Q: A lone tryptophan sits in a loop of the binding site on phosphatidylethanolamine-binding protein 4 from Hymenochirus boettgeri. What does this surface want from a 63-residue minibinder?

The target is: MYIPNCSDFNSLSKVWGPPLVKYPLALPGLKYILIMVDPDAPSKDDPKYRMWRHWLVTEIPGLQLIGGKELSGIDLTEYRRPTPPPGTGYHRYQFLLFNQPPGASLYLHPEESTRASWDVDVFIERFQLGHPLATTQFMVKNDLQ

The starting binder is: QTFRPPVELVLVEDAPLADTLMIRLEDTPDPDRVRAVVERVDPDGNVVERREQILPREDVDGH

Predicted starting complex, target first:
């Protein structure tokens, strides 16, 4: 069972960077794929841009996931921090982790070049990724005026 | 510096999550600063942990 940990909220910075992602069951000799999406864009009540692709990393060494180190790999979609519009309620930021099939080279089609309205299930099927090994999410609400 | 959003995310095998991490961005009396409120909420909806951090507004402004 996974429980998000608030203790890592201690550092200030000028820019939101990607979260540290840990998967203790990772195997050091394997490669992994991480997908980050928002199904609630622009809002949960009218999610016309579901799924909004925030991050897509392939070729992740399992050793990095075991220790929760900064990820190296191939960013097919560079990290974009949560930026929910004000007054749209909570947005879910979902993370899905997969094994990368040995020898697979992952890619996005030209029609997937934008982050909005991404069909993540088609991507999963294209490379036969199966079910996620693990998932988690956090929620962000922007109450700024 | 880079503000890392709130958590070290620990993904474990496909077990049900007990708690949810919920984050709110709120105004402060200082227009150049915002409050990030981070709450861990159990499956019954109870807040079991709460932290706040004051951030420059420029660090949380989005597109």
């Amino acid at each position: 069972m996974y429980i998000p940990n608030c203790s890592d909220f201690n550092s200030l910075s000028k820019v939101w960077g990607p979260p540290l992602v840990k998967y203790p069951l990772a195997l050091p000799g394997l490669k992994y794929i991480l997908i980050m999406v928002d199904p609630d864009a622009p809002s949960k009540d009218d999610p016309k841009y579901r799924m909004w692709r925030h991050w897509l990393v392939t070729e992740i060494p399992g050793l990095q996931l075991i220790g929760g180190k900064e990820l190296s790999g191939i960013d097919l979609t560079e990290y974009r921090r949560p930026t929910p519009p004000p007054g749209t309620g909570y947005h879910r930021y979902q993370f899905l982790l997969f094994n990368q099939p040995p020898g697979a080279s992952l890619y996005l089609h030209p029609e997937e070049s934008t982050r909005a309205s991404w069909d993540v299930d088609v991507f999963i099927e294209r490379f036969q990724l199966g079910h996620p090994l693990a998932t988690t999410q956090f929620m962000v609400k922007n109450d700024l005026q | 510096q880079t503000f890392r959003p709130p958590v070290e995310l620990v993904l474990v095998e496909d077990a049900p999550l007990a708690d949810t991490l919920m984050i709110r961005l709120e105004d402060t009396p200082d227009p150049d600063r915002v409050r990030a409120v981070v709450e861990r909420v159990d499956p019954d909806g109870n807040v079991v942990e709460r932290r706040e951090q004051i951030l420059p507004r420029e660090d949380v402004d989005g597109h």

A: Every structure and binding effect here is computed, and none is measured. The starting binder, our first baseline, lays an early loop across a hydrophobic patch and pairs its first strand with the target's backbone at Met139, Lys141 and Asp143.

Q: What comes of changing the binder's glutamine 1 to methionine, leucine 9 to isoleucine and valine 10 to glutamine?

A: In that early loop, Gln1 grazes the target, Leu9 rests on target Pro19, Phe95, Thr136 and Phe138, and Val10 meets target Tyr2 and Lys22. Computed binding holds about level. Ile9 keeps the backbone hydrogen bonds to target Leu20 and Lys22 and trades Phe138 for Val21, probably an even exchange. The baseline stays.

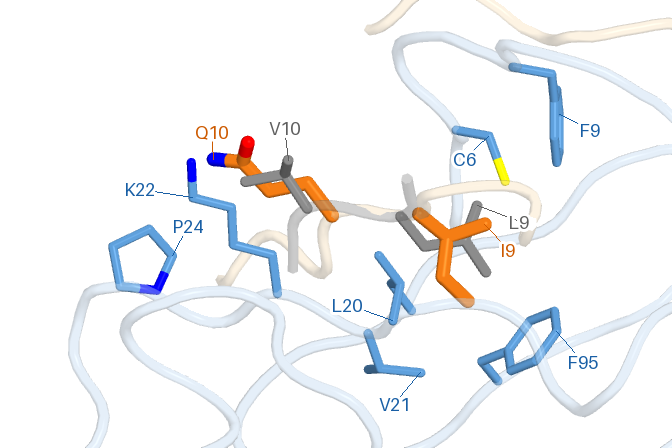
Leucine 9 to isoleucine and valine 10 to glutamine near target Val21, Lys22 and Phe95, with old side chains gray, new ones orange and target residues blue. Here and below, any dashes link polar atoms that lie close in one sampled model; the description keeps to bonds found in a majority of the models.

Q: And valine 7 to phenylalanine with leucine 25 to tryptophan?

A: Val7 only brushes the target, while Leu25, on the first strand, lies against target Asn142 and Leu144. There is little change in computed binding, so neither edit is kept. Phe7 reaches target Phe138, and Trp25 adds target Thr83, Pro84 and Val140. The contacts don't explain why this brings no gain.

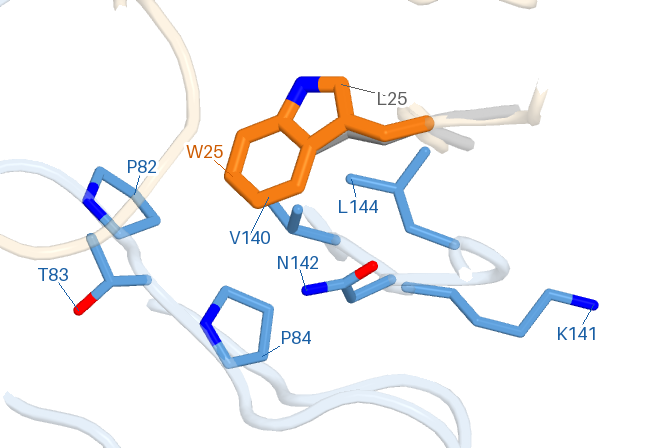
Leucine 25 to tryptophan among target Thr83, Pro84, Val140 and Leu144.

Q: What about glutamine 1 to serine and leucine 17 to valine?

A: Gln1 skims target Lys14 and Val15, and Leu17, in the helix, has no lasting contact. Computed binding is much the same, and the baseline stands. The binder repositions, but neither new residue holds the target, which may be why little changes.

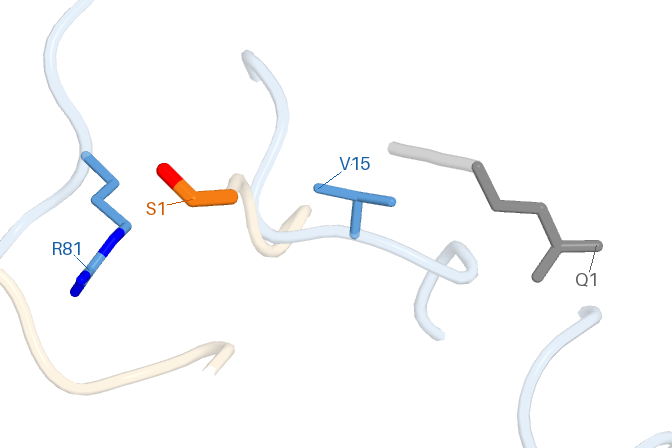
Glutamine 1 to serine near target Val15 and Arg81, with the old binder overlaid on the new pose.

Q: How about leucine 11 to isoleucine, aspartate 27 to phenylalanine and arginine 40 to asparagine?

A: Leu11 sits on target Val21 and Ala134 through Thr136, loop residue Asp27 hydrogen-bonds to target Gln145, and Arg40, on the second strand, touches target Ile3. Computed binding goes down sharply. The binder moves, Ile11 and Asn40 hardly reach the target, and Phe27 lacks the hydrogen bond. Any of these losses could contribute.

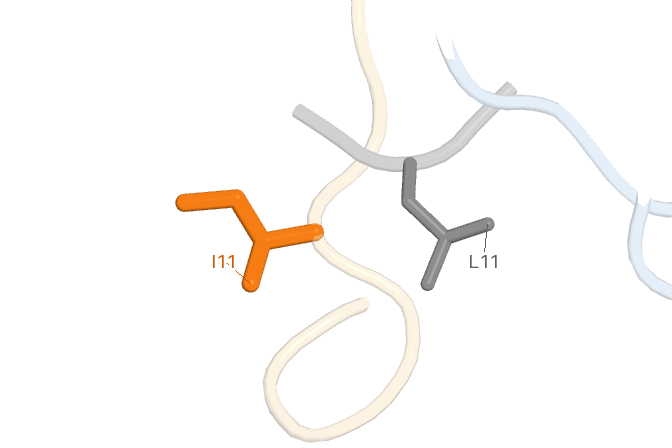
Leucine 11 to isoleucine, with the old binder overlaid on the new pose and no target residue near enough to draw.

Q: Suppose we change arginine 4 to glutamine, leucine 11 to glutamine and glutamate 39 to glutamine?

A: Arg4 grazes target Gly17 and Pro18, Leu11 has the contacts just described, and Glu39, on the second strand, has no stable ones. Computed binding goes up, making this design the baseline. Gln11 lies against target Leu25. Binder Val7 gains target Phe95 and a backbone bond to Lys22, while binder Leu9 leaves target Pro19 and Phe138. A polar residue at 11 may let the loop slide into a better alignment, though that edit is not isolated.

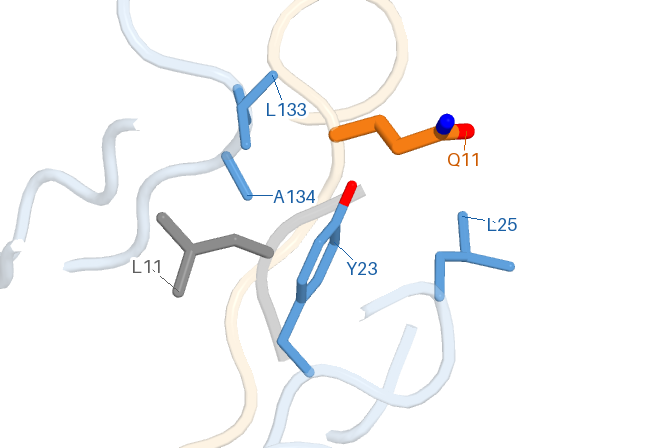
Leucine 11 to glutamine near target Tyr23, Leu25 and Ala134, with the old binder overlaid on the new pose.

Q: From there, what do glutamate 8 to alanine and arginine 57 to glutamate do?

A: Glu8 touches target Met1, Tyr2, Lys22 and Pro24, and Arg57, in the tail, brushes target Leu144. This pair sends computed binding down. Ala8 holds only target Met1, the binder shifts, and its Val7 loses the backbone bonds to target Leu20 and Lys22. Glu8 may help keep the loop aligned.

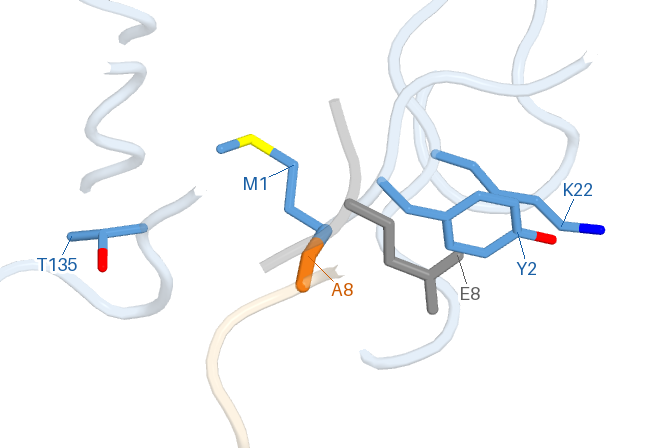
Glutamate 8 to alanine near target Met1, Tyr2 and Lys22, with the old binder overlaid on the new pose.

Q: And glutamine 4 to arginine with arginine 50 to glutamate?

A: Gln4 skims target Pro18 through Leu20, and Arg50, on the third strand, makes no lasting contact. Computed binding goes up by a large margin, and this becomes the baseline. The binder resettles, with Arg4 hydrogen-bonding to the backbone of target Pro18 and forming a salt bridge, a pairing of opposite charges, with target Glu70. Glu50 stays off the interface. The starting binder has Arg4 without that bridge, so its surroundings seem to matter, and neither edit earns sole credit.

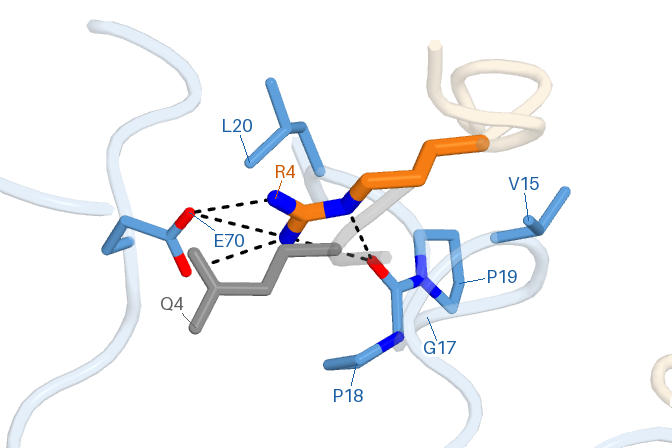
Glutamine 4 to arginine near target Pro18, Leu20 and Glu70, with the old binder overlaid on the new pose.

Q: What about arginine 4 to leucine and aspartate 59 to asparagine?

A: Arg4 holds that bridge, while Asp59, in the tail, has no regular partner. Computed binding stays about even, and the baseline keeps Arg4. Leu4 settles on target Pro19 and Phe138, and binder Leu55 and Glu58 gain the site's tryptophan, Trp16. New packing apparently can make up for the bridge.

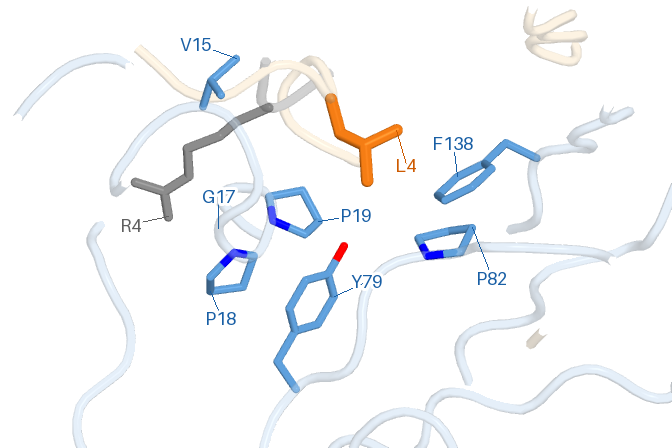
Arginine 4 to leucine near target Pro18, Pro19 and Phe138.

Q: How do leucine 9 to phenylalanine and valine 10 to isoleucine fare?

A: Leu9 now nestles among target Val21, Tyr23, Leu97, Thr135 and Thr136, and Val10 shares a backbone bond with target Thr135. Computed binding goes down. Phe9 adds target Leu34, Phe95 and Ala134, but Ile10 loses the bond, and binder Val12 leaves target Pro132 and Thr135. The extra bulk may lift the neighboring backbone away.

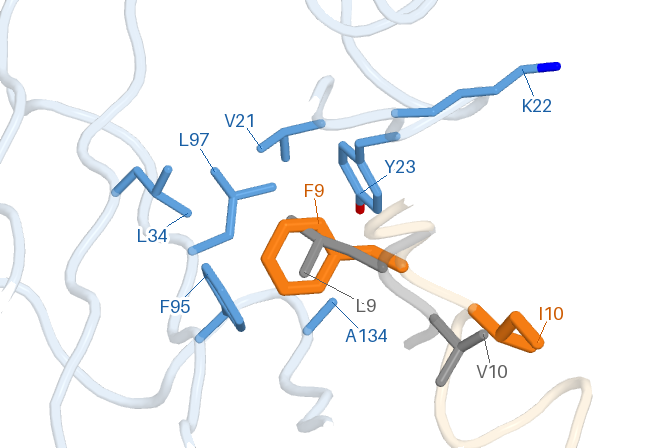
Leucine 9 to phenylalanine and valine 10 to isoleucine near target Tyr23, Leu34, Phe95 and Leu97.

Q: What of valine 7 to glycine, leucine 25 to tryptophan and histidine 63 to asparagine?

A: Val7 sits among target Pro19, Val21, Phe95 and Phe138, Leu25 touches target Trp16 and Leu144, and the terminal His63 is free. Computed binding drops steeply. The binder moves and Gly7 leaves the patch, while Trp25 stays paired with the target's backbone. Glycine is flexible and has no side chain to bury, making it the likeliest cause.

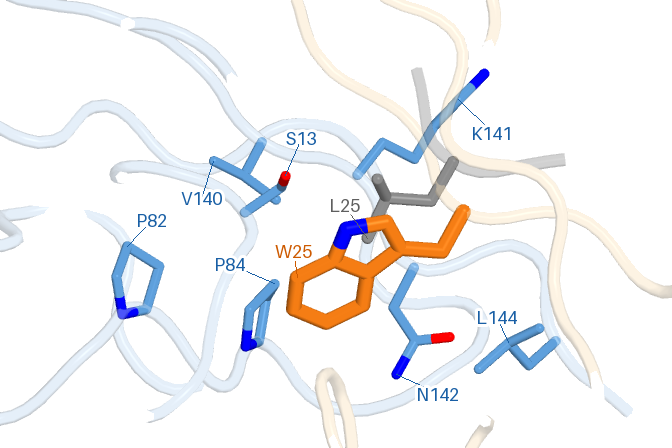
Leucine 25 to tryptophan near target Pro84, Val140, Asn142 and Leu144.

Q: And arginine 4 to tyrosine, proline 5 to phenylalanine and leucine 55 to tyrosine?

A: Arg4 bridges to target Glu70, Pro5 grazes target Pro19, and Leu55, on the third strand, rests on target Val15. With these, computed binding goes down. In a shifted pose, Tyr4 meets target Leu12 and Leu20, Phe5 makes only glancing contact, and Tyr55 lets go. Binder Phe3 and Leu25 also lose target Trp16, so the missing bridge probably goes uncompensated here.

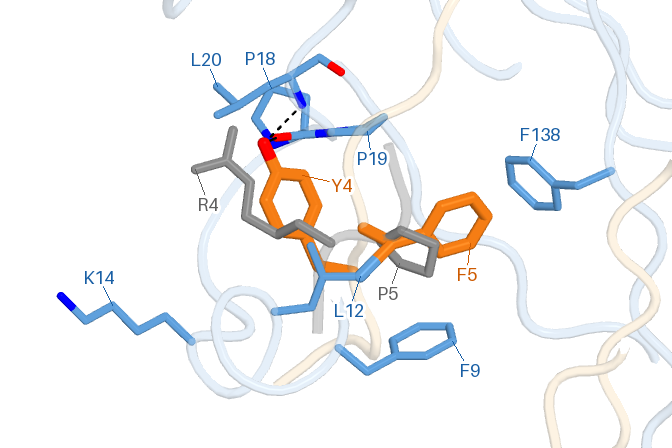
Arginine 4 to tyrosine and proline 5 to phenylalanine near target Leu12, Pro19 and Leu20.

Q: What happens with isoleucine 23 to leucine and arginine 24 to leucine?

A: On the first strand, Ile23 lies against target Val140, and Arg24 against target Tyr90 and Lys141. Computed binding goes far down. Leu23 keeps its backbone bonds, but Leu24 trades target Tyr90 for Asp143 as the binder moves. Leucine may suit that charged neighborhood poorly, though the two edits can't be separated.

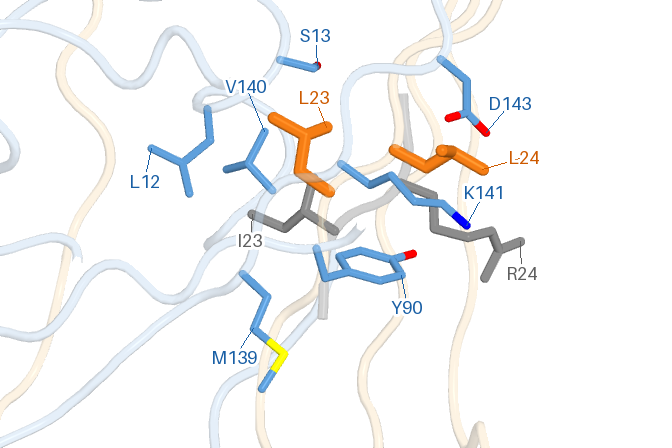
Isoleucine 23 to leucine and arginine 24 to leucine near target Tyr90, Val140, Lys141 and Asp143.

Q: How about aspartate 61 to arginine and glycine 62 to leucine?

A: Neither tail residue has a stable contact in the baseline. Computed binding falls a long way. Arg61 makes a backbone hydrogen bond to target Arg81, and Leu62 hardly touches anything. Elsewhere, binder Arg24 loses target Tyr90, and binder Pro56 loses target Val15. These modest changes don't readily explain so large a fall.

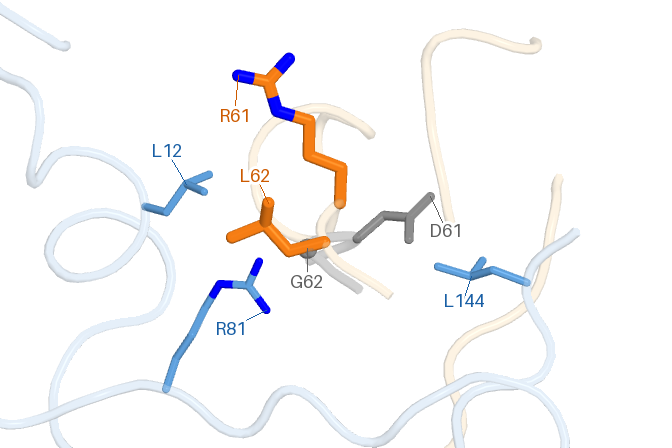
Aspartate 61 to arginine and glycine 62 to leucine near target Leu12, Arg81 and Leu144.

Q: And threonine 2 to tyrosine with valine 12 to asparagine?

A: Thr2 skims target Lys14 and Val15, and Val12, in the helix, sits on target Pro132, Ala134 and Thr135. Computed binding scarcely moves, leaving the baseline in place. Tyr2 gains packing and a backbone bond at target Val15 while Asn12 loosens, so the effects may cancel.

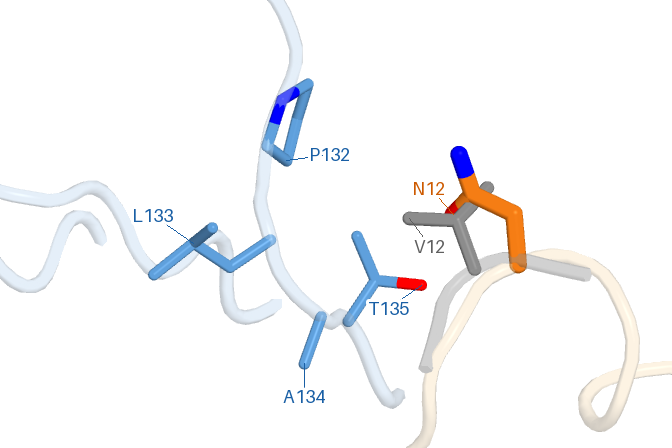
Valine 12 to asparagine near target Pro132, Ala134 and Thr135.

Q: What follows from valine 7 to methionine, glutamate 8 to glutamine and valine 10 to leucine?

A: Val7 occupies the patch around target Phe95, Glu8 touches target Pro24, and Val10 bonds to target Thr135. Computed binding goes down heavily. The pose changes, Met7 ends up at target His131, and Gln8 and Leu10 detach. Methionine may be too long for valine's place, though the other edits could share the blame.

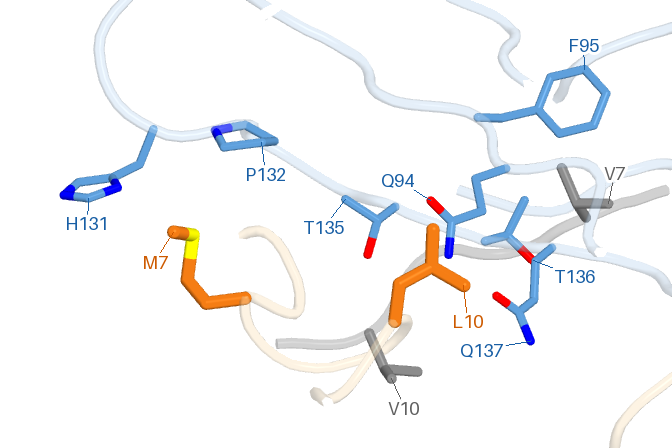
Valine 7 to methionine and valine 10 to leucine near target Phe95, His131 and Thr135, with the old binder overlaid on the new pose.

Q: What about phenylalanine 3 to glycine and leucine 21 to phenylalanine?

A: Phe3 leans on target Trp16 and shares a backbone bond with target Val15, while Leu21, on the first strand, pairs with target Met139. The result is a large drop in computed binding. Phe21 keeps its pairing and reaches target Cys6, but Gly3 comes loose, the binder shifts, and its Arg4 loses the bridge. Phe3's ring plausibly pins that end of the loop.

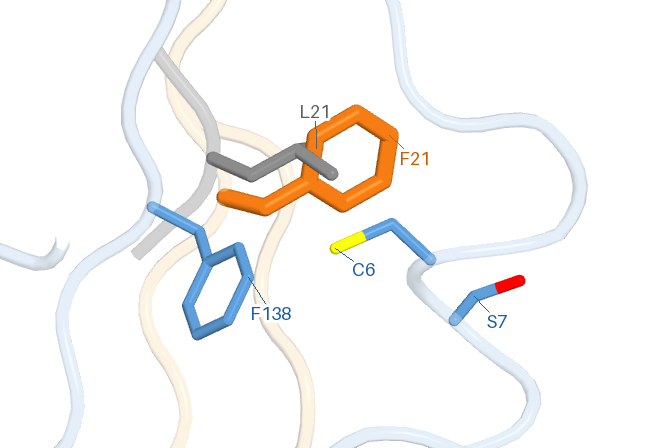
Leucine 21 to phenylalanine near target Cys6, Ser7 and Phe138.

Q: And arginine 4 to phenylalanine, valine 7 to tyrosine and isoleucine 23 to leucine?

A: Arg4 pairs with target Glu70, Val7 fills the hydrophobic patch, and Ile23 meets target Val140. Computed binding goes down a great deal. The binder moves and Phe4 finds no partner. Tyr7 keeps target Phe95 and Phe138 but loses Pro19, Val21 and the bond to Leu20, suggesting it is too bulky. Leu23 keeps its strand contacts and adds target Trp16, yet both designs carrying it fare badly, so it may contribute.

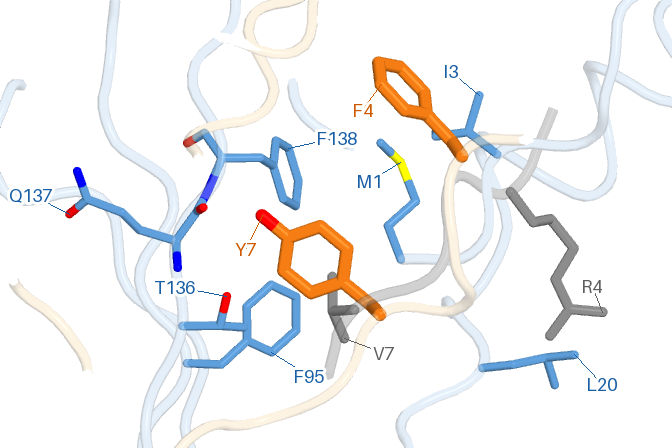
Valine 7 to tyrosine and arginine 4 to phenylalanine near target Leu20, Phe95, Thr136 and Phe138.

Q: Which design comes out best overall?

A: The one carrying leucine 11 to glutamine, glutamate 39 to glutamine and arginine 50 to glutamate, with Arg4 restored. Its computed binding is far above the start's, and its interface is predicted with confidence.

Its sequence is: QTFRPPVELVQVEDAPLADTLMIRLEDTPDPDRVRAVVQRVDPDGNVVEEREQILPREDVDGH

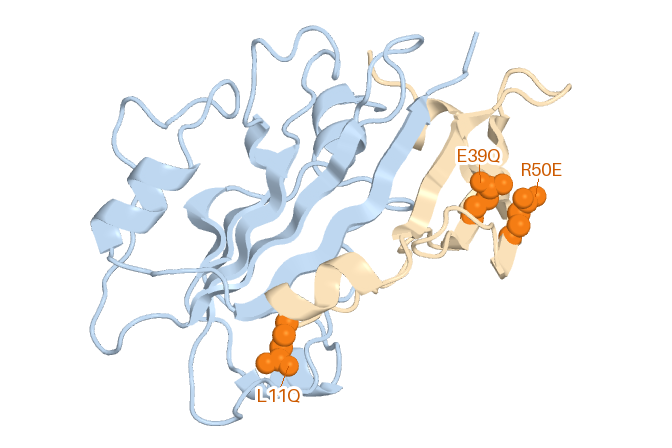
The whole final complex, with the target pale blue, the binder pale orange and side chains that differ from the start as orange spheres.

Q: So what does this target want from a binder?

A: The predictions favor two stretches of backbone pairing, supported by side chains that fit. In the binder's early loop, they favor a compact Val7 against target Phe95 and Phe138, Leu9 against target Tyr23 and Leu97, and an aromatic Phe3 on target Trp16, with Glu8, Val10 and a polar Gln11 alongside. Position 4 can use arginine for a salt bridge or leucine for packing. In the binder's first strand, they favor a branched Ile23 on target Val140, a long, polar Arg24 on target Tyr90, and a hydrophobic residue at 25 by target Leu144.

The predictions argue against glycine at binder positions 3 or 7, larger residues at 7 or 9 once the loop is seated, paired leucines at 23 and 24, and arginine with leucine at 61 and 62. Since the edits come in groups, each single-position preference is an inference. Above all, they discourage adding side-chain contacts at the cost of the loop's backbone hydrogen bonds.